# Reading a nanobody interface on a RelE/ParE family toxin

One phenylalanine stands out on the face of the toxin studied here. It is the only aromatic residue in a patch built mostly from helices, where leucines and valines alternate with acidic side chains. The target is a type II toxin-antitoxin system RelE/ParE family toxin from Maricaulis, and the sequence shown may be one domain of it. The binder is a nanobody, a single antibody domain that grips mainly through three loops, CDR1 to CDR3.

Target sequence: MSRPLVQQKAADADLLAAVDYYVLEAGEPVALRFVEAFGAACNHIAEWPETGSSRFGADLGLPGLRHWRIEGFPYAVFYIAHADQIDIWRVLHLGSDIPAWMIDP

Starting nanobody: QVQLQESGGGLVMTGGSLRLSCAVSGRTLLVMNIAWFRQAPGKEREFVSGMKWSDGTTYSADSVKDRFTISRDKTKNTVYLQMNSLKPEDTAVYYCAASTRVIINDLGSPSDYNYWGQGTQVTVSS

Both chains are numbered sequentially, so nanobody numbers follow no antibody scheme. None of these binders has been made or tested in a laboratory; structures and binding effects alike are computed predictions.

The phenylalanine is target Phe38. In the starting model, the binder's Met32 packs against it and Val35. Elsewhere in CDR1, Leu29 rests on target Val19 and Leu32, Leu30 covers Leu16, and Arg27 touches Leu16 while forming a salt bridge with Asp20. From CDR3, Arg101 forms a salt bridge with target Asp12 and hydrogen-bonds to the backbone of Gln7. Val102 meets Cys42, Ile104 sits against Leu5, Asn43 and Ala46, and Asn105 hydrogen-bonds to the backbone of Ser2. Each step below is compared with the template, the best design so far.

## 1. Met32Ile with Ser54Val

This step pairs Met32Ile in CDR1 with Ser54Val in CDR2. The predicted effect of the pair on binding is negative, so the starting design remains the template. Met32 covers target Val35 and Phe38, while Ser54 only grazes Glu36. The variant has no reliable modelled pose, so its contacts cannot explain the loss, and the two substitutions cannot be separated.

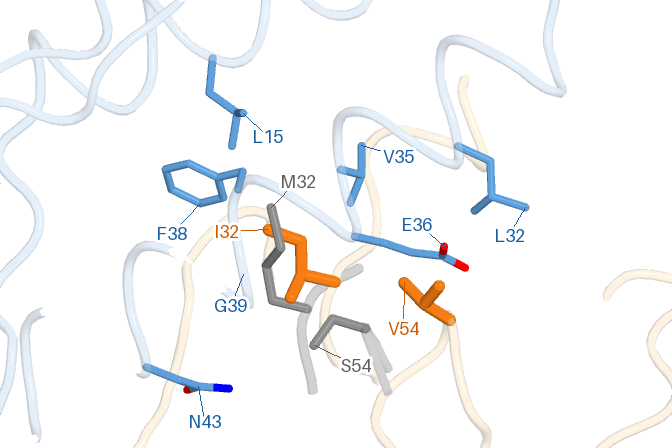
Met32Ile and Ser54Val near target Val35, Glu36 and Phe38, with old side chains gray, new ones orange and target residues blue. Each close-up shows one of several predicted models, with close polar atoms joined by dashes; the description keeps to bonds found in a majority of the models.

## 2. Leu30Ser

This step makes one substitution in CDR1, Leu30Ser. Incorporating it is predicted to reduce affinity, and the template stays. Leu30 packs on target Leu16. The serine's position is not modelled with confidence, but a likely reason is that a small, polar side chain is a poor partner for a leucine.

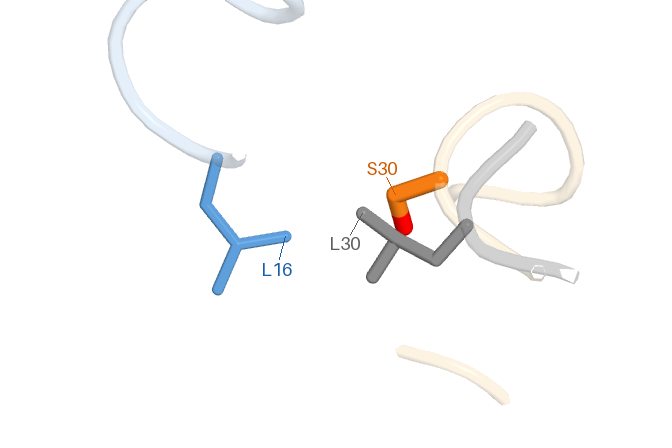
Leu30Ser beside target Leu16.

## 3. Leu30Gly

The same CDR1 position now receives Leu30Gly. Logged outcome, as a prediction: binder likely looser than the template, which is kept. Glycine has no side chain to replace the leucine that covered target Leu16, which probably contributes to the loss. Again, the model does not settle on a dependable pose.

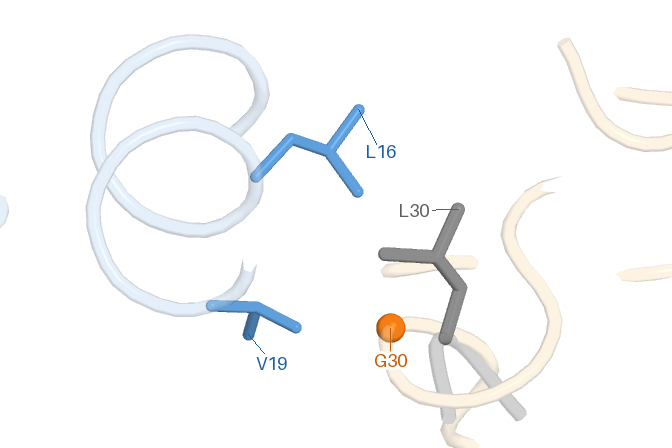
Leu30Gly near target Leu16 and Val19.

## 4. Ser54Tyr with Asp112Asn

This step joins Ser54Tyr in CDR2 to Asp112Asn in CDR3. What the pair produces, where the target is concerned, is much tighter predicted binding, and the design becomes the template. Ser54 had little more than a brush with target Glu36; Tyr54 packs on Gly39 and Asn43 and hydrogen-bonds to Asn43. Ile104 gives up its own contact with Asn43. Residue 112 has no steady target contact before or after. The larger tyrosine surface may help, but the pair was tried only together.

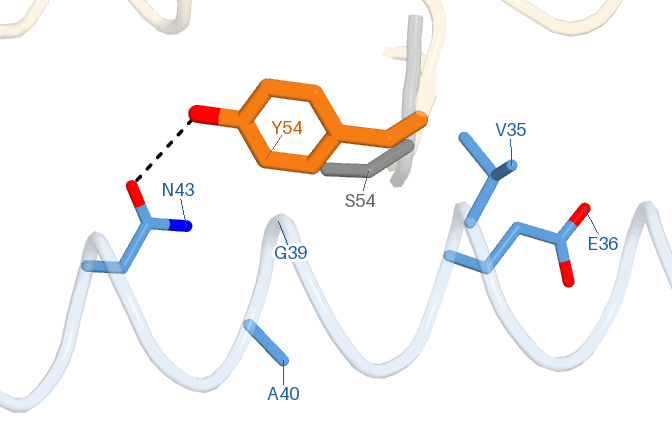
Ser54Tyr near target Val35, Glu36, Gly39, Ala40 and Asn43.

## 5. Leu29His

This step makes a single CDR1 substitution, Leu29His. There is reason to expect, from the prediction, that it makes binding to the target far weaker; the template is unchanged. Leu29 packs on target Val19 and Leu32. His29 keeps Val19, adds Val23 and Glu28, and hydrogen-bonds to Asp20, but the whole pose shifts. Leu30 loses Leu16, Met32 loses Phe38, and Tyr54 loses its hydrogen bond to Asn43, while Val102 and Ile103 pick up new apolar contacts. A polar ring probably suits this largely apolar spot less well than leucine.

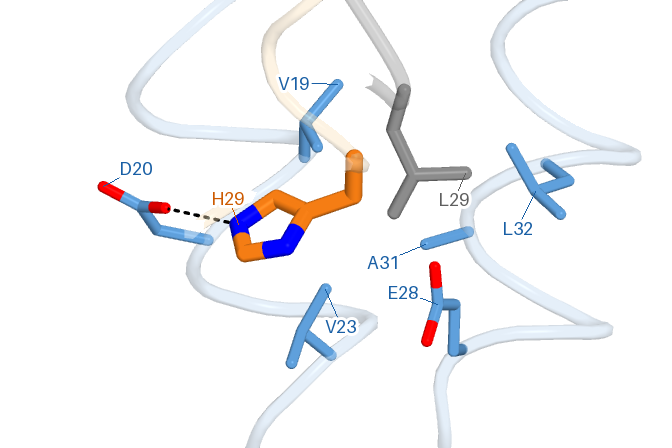
Leu29His among target Val19, Asp20, Val23, Glu28, Ala31 and Leu32.

## 6. Met32Phe with Asn33Asp

Two neighbors in CDR1 change together, Met32Phe and Asn33Asp. The predicted effect on binding is positive, and this design becomes the template. Phe32 keeps the contacts with target Val35 and Phe38 and adds Leu15. Residue 33 makes no steady contact in either version. Leu30 also gains Leu15, while Tyr54 trades Gly39 and Asn43 for Leu32 and Val35. A broad aromatic side chain plausibly suits this apolar patch, though Asn33Asp may contribute too.

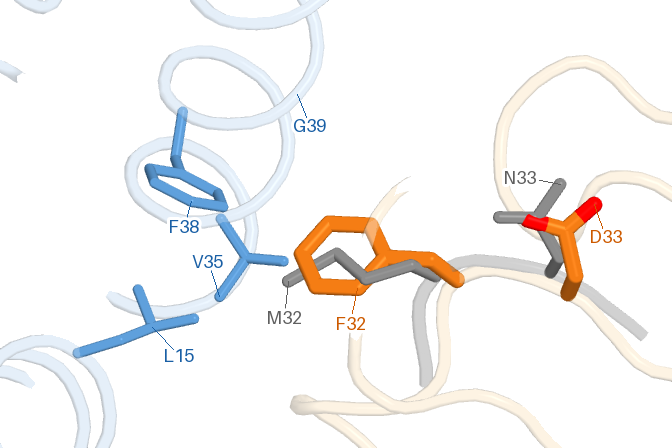
Met32Phe and Asn33Asp near target Leu15, Val35, Phe38 and Gly39.

## 7. Leu29Met

Position 29 in CDR1 changes again, this time as Leu29Met. Incorporating it is not predicted to alter affinity, and the template is retained. Met29 leaves target Val19 but keeps Leu32 and reaches Val23, Glu28 and Ala31; Phe32 loses Leu15. Methionine is also apolar and similar in size to leucine, which probably explains the tolerance.

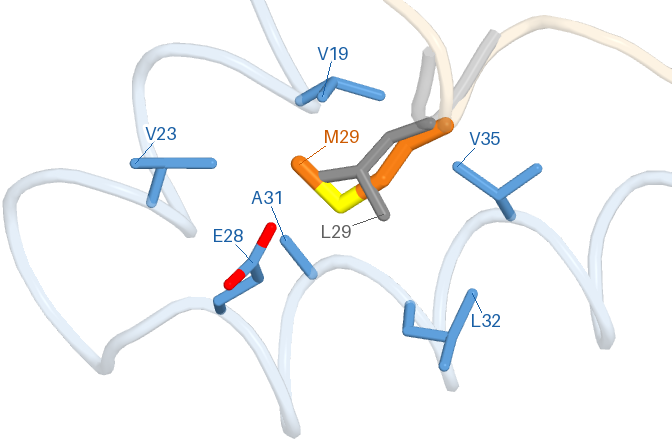
Leu29Met along target Val19, Val23, Glu28, Ala31, Leu32 and Val35.

## 8. Arg27Ile with Leu30Arg

This step combines Arg27Ile and Leu30Arg, both in CDR1. Logged outcome, as a prediction: binder likely far looser than the template, which stays in place. In the template, Arg27 pairs with target Asp20, and Leu30 packs on Leu15, Leu16 and Val19. The pair removes a charge that faces an acid and puts one among apolar residues, a likely problem, though the variant's own pose is unreliable and the two effects cannot be divided.

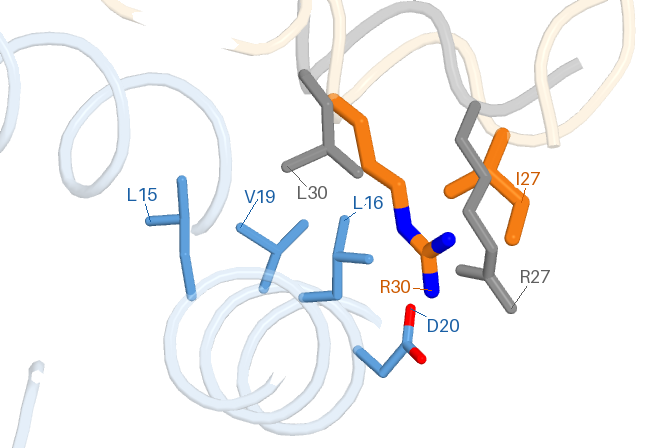
Arg27Ile and Leu30Arg near target Leu15, Leu16, Val19 and Asp20.

## 9. Leu30Pro with Asn105Ser

This step links Leu30Pro in CDR1 with Asn105Ser in CDR3. What the pair produces, where the target is concerned, is far weaker predicted binding, so the template holds. Leu30 covers target Leu15, Leu16 and Val19, and Asn105 hydrogen-bonds to the backbone of Ser2. Neither replacement can be placed with confidence, so the cause stays open.

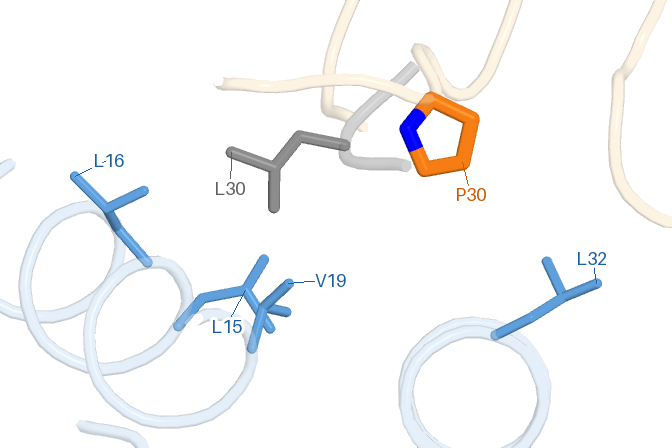
Leu30Pro, laid onto the earlier design's pose, near target Leu15, Leu16, Val19 and Leu32.

## 10. Tyr54Pro with Thr100Ala

This step changes Tyr54Pro in CDR2 and Thr100Ala in CDR3. There is reason to expect, from the prediction, that the pair makes binding to the target far weaker; the template carries on. Tyr54 packs on target Leu32, Val35 and Glu36, whereas Pro54 holds no steady contact. Residue 100 touches the target only lightly, near Gln7 before and near Gln7 and Leu15 after. The lost tyrosine contacts look like an obvious cause, but this pair alone cannot confirm it.

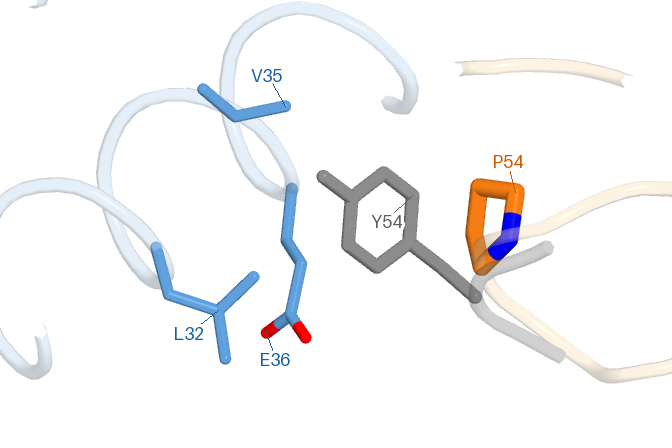
Tyr54Pro near target Leu32, Val35 and Glu36.

## 11. Phe32Gln with Arg101Asn

This step couples Phe32Gln in CDR1 with Arg101Asn in CDR3. The predicted effect on binding is strongly negative, and the template does not change. Phe32 packs on target Leu15, Val35 and Phe38; Arg101 packs on Gln7 and forms a salt bridge with Asp12. The pair swaps an aromatic side chain for a polar one and removes a positive charge facing an acid. Either could hurt, and no trustworthy pose tells them apart.

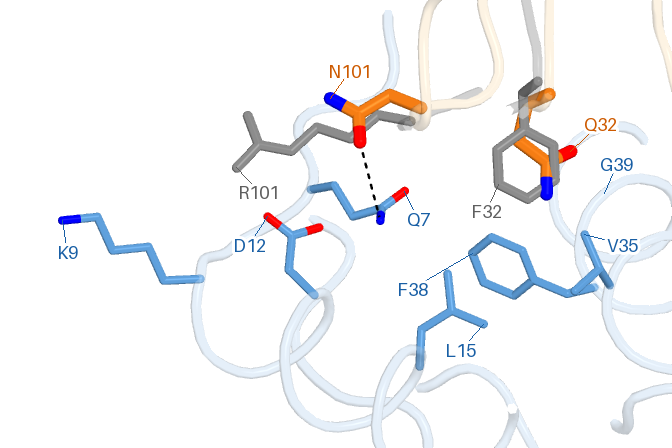
Phe32Gln and Arg101Asn near target Gln7, Lys9, Asp12, Leu15, Val35, Phe38 and Gly39.

## 12. Phe32Met with Tyr54Ser

Phe32Met in CDR1 and Tyr54Ser in CDR2 restore the starting residues at both positions. Incorporating the pair is predicted to reduce affinity, and the template remains. Met32 keeps target Phe38 but loses Leu15 and Val35, and Ser54 has no steady contact. Leu29 gains Glu28. The smaller apolar surface probably matters, but the shares of the two substitutions are unknown.

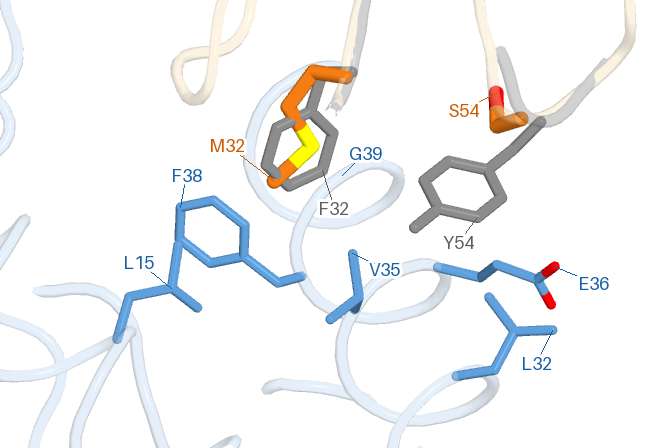
Phe32Met and Tyr54Ser near target Leu15, Leu32, Val35, Glu36, Phe38 and Gly39.

## 13. Leu30Ile with Arg101Asn

This step brings together Leu30Ile in CDR1 and Arg101Asn in CDR3. Logged outcome, as a prediction: binder likely looser than the template, which is kept. Ile30 still packs on target Leu16 but loses Leu15 and Val19. Asn101 still packs on Gln7 but, being uncharged, cannot keep the salt bridge with Asp12. Both losses are plausible contributors.

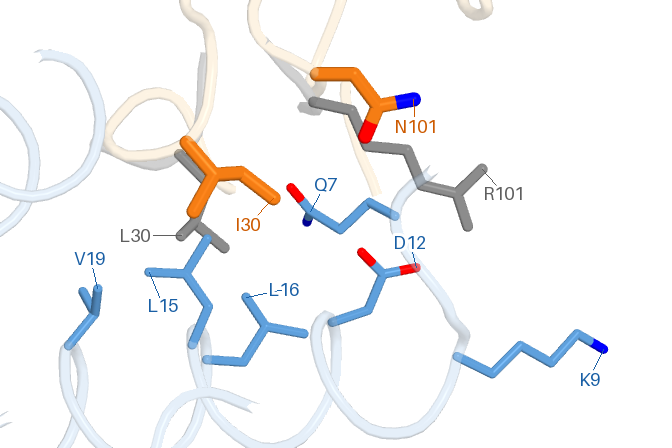
Leu30Ile and Arg101Asn near target Gln7, Lys9, Asp12, Leu15, Leu16 and Val19.

## 14. Tyr54Pro

Here Tyr54Pro, in CDR2, stands alone. What it produces, where the target is concerned, is unaltered predicted binding, and the template is kept. Pro54 merely skims target Glu36, so the tyrosine's contacts with Leu32, Val35 and Glu36 seem to add little in this template. That shifts suspicion for step 10 toward Thr100Ala, alone or in combination with Pro54, although the contacts at position 100 do not show why.

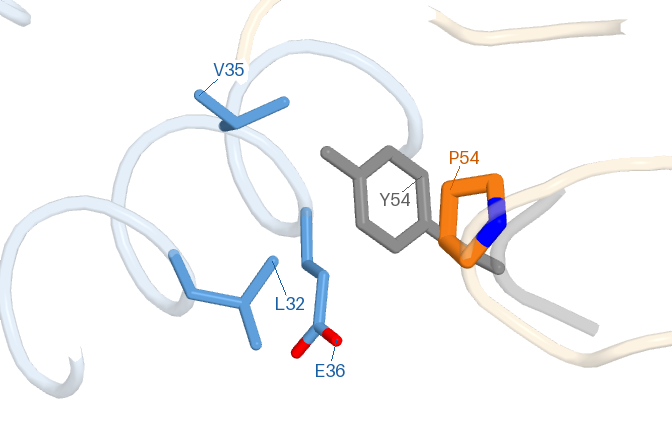
Tyr54Pro, as a single substitution, near target Leu32, Val35 and Glu36.

## 15. Tyr54Arg

The same CDR2 position takes Tyr54Arg. There is reason to expect, from the prediction, that it makes binding to the target stronger, and this design becomes the template. Arg54 packs only on target Leu32, and Phe32 loses Leu15, so contacts alone do not explain the gain. A positive charge in a region containing Glu36 may help, although no salt bridge is modelled.

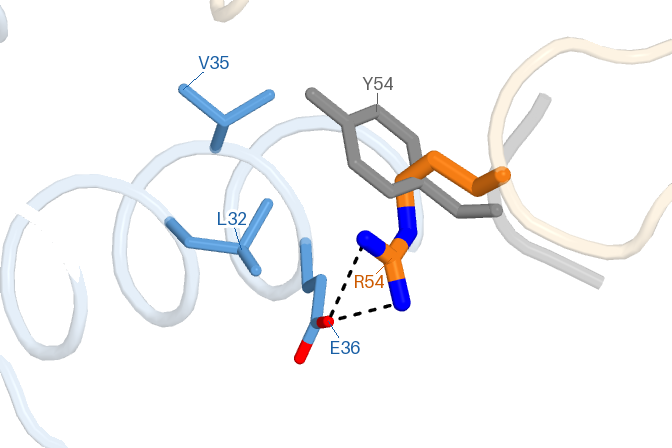
Tyr54Arg near target Leu32, Val35 and Glu36.

## 16. Leu29His with Ile104Phe

This step sets Leu29His in CDR1 alongside Ile104Phe in CDR3. The predicted effect on binding is strongly negative, leaving the template as it was. Leu29 packs on target Val19 and Leu32, and Ile104 on Leu5 and Ala46. The new pose is too uncertain to interpret. The histidine also fared badly alone in step 5, but the phenylalanine's share is unknown.

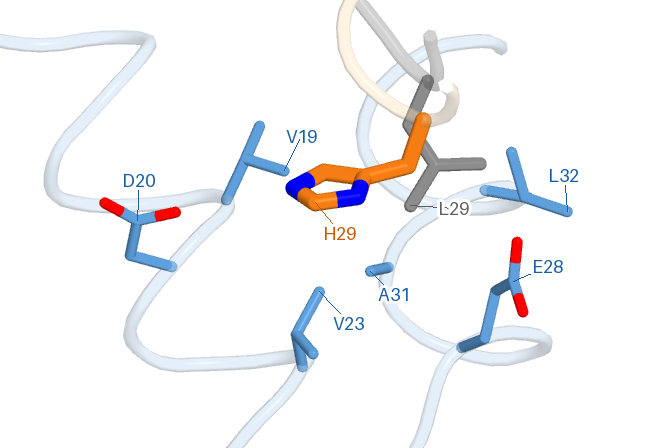
Leu29His near target Val19, Asp20, Val23, Glu28, Ala31 and Leu32.

## 17. Arg54Gly with Asn105Asp

This step unites Arg54Gly in CDR2 with Asn105Asp in CDR3. Incorporating the pair is predicted to reduce affinity sharply, so the template stands. Gly54 loses target Leu32. Asp105 loses both its packing on Met1 and its hydrogen bond to the backbone of Ser2, keeping only a faint touch on Ser2. Phe32 regains Leu15 and Ile104 regains Asn43, yet these gains evidently do not compensate. The blame cannot be divided.

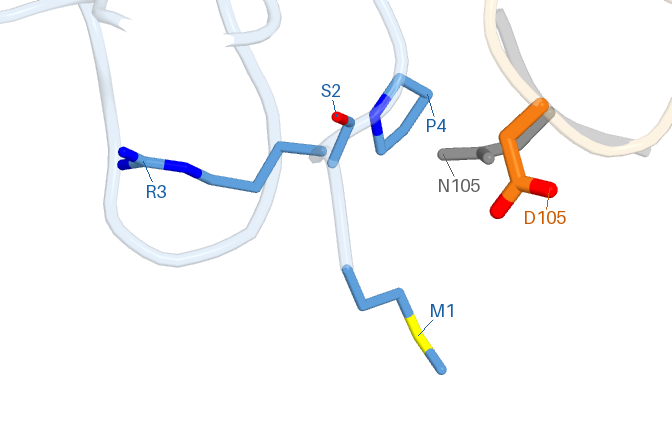
Asn105Asp near target Met1, Ser2, Arg3 and Pro4.

## The final design and what this target wants

The best design is the one from step 15, predicted to bind far better than the start. It carries Met32Phe, Asn33Asp, Ser54Arg and Asp112Asn.

Final nanobody: QVQLQESGGGLVMTGGSLRLSCAVSGRTLLVFDIAWFRQAPGKEREFVSGMKWRDGTTYSADSVKDRFTISRDKTKNTVYLQMNSLKPEDTAVYYCAASTRVIINDLGSPSNYNYWGQGTQVTVSS

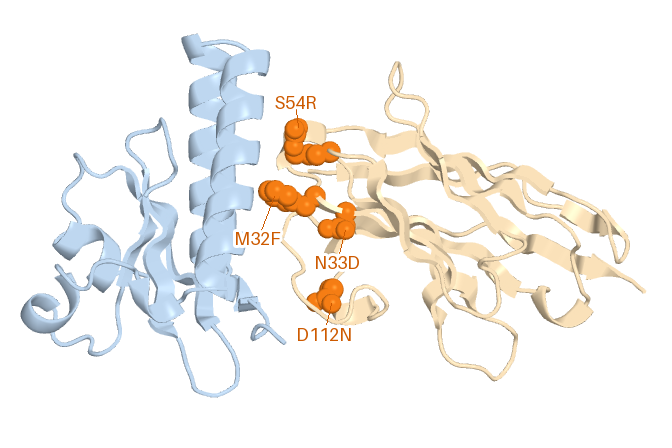
The whole final complex, with the target pale blue, the binder pale orange and the side chains that differ from the start as orange spheres.

The predictions favor an apolar CDR1 against the helices. At position 30 they favor leucine: serine and glycine each lose alone, and isoleucine, arginine and proline appear only in losing pairs. Position 29 accepts leucine or methionine, while histidine is best avoided. Phenylalanine looks best at 32, with the caution that it arrived beside Asn33Asp and that its alternatives were tested only in pairs.

Positive charge is favored where the target offers acids: Arg27 toward Asp20 and Arg101 toward Asp12. Both arginines were replaced only in losing pairs, so their individual worth is unproven. At position 54, arginine is predicted to beat tyrosine directly, while proline merely matches tyrosine.

In CDR3, the safer choices are to keep Ile104 against Leu5 and Ala46, and Asn105 at Met1 and Ser2; changes at either appear only in losing pairs. Thr100 also merits caution despite its light contact. Val102, on Cys42, was never varied. Overall, the predictions favor apolar side chains over the leucines and valines, arginines near the acids, and restraint with polar or charged replacements in the apolar core.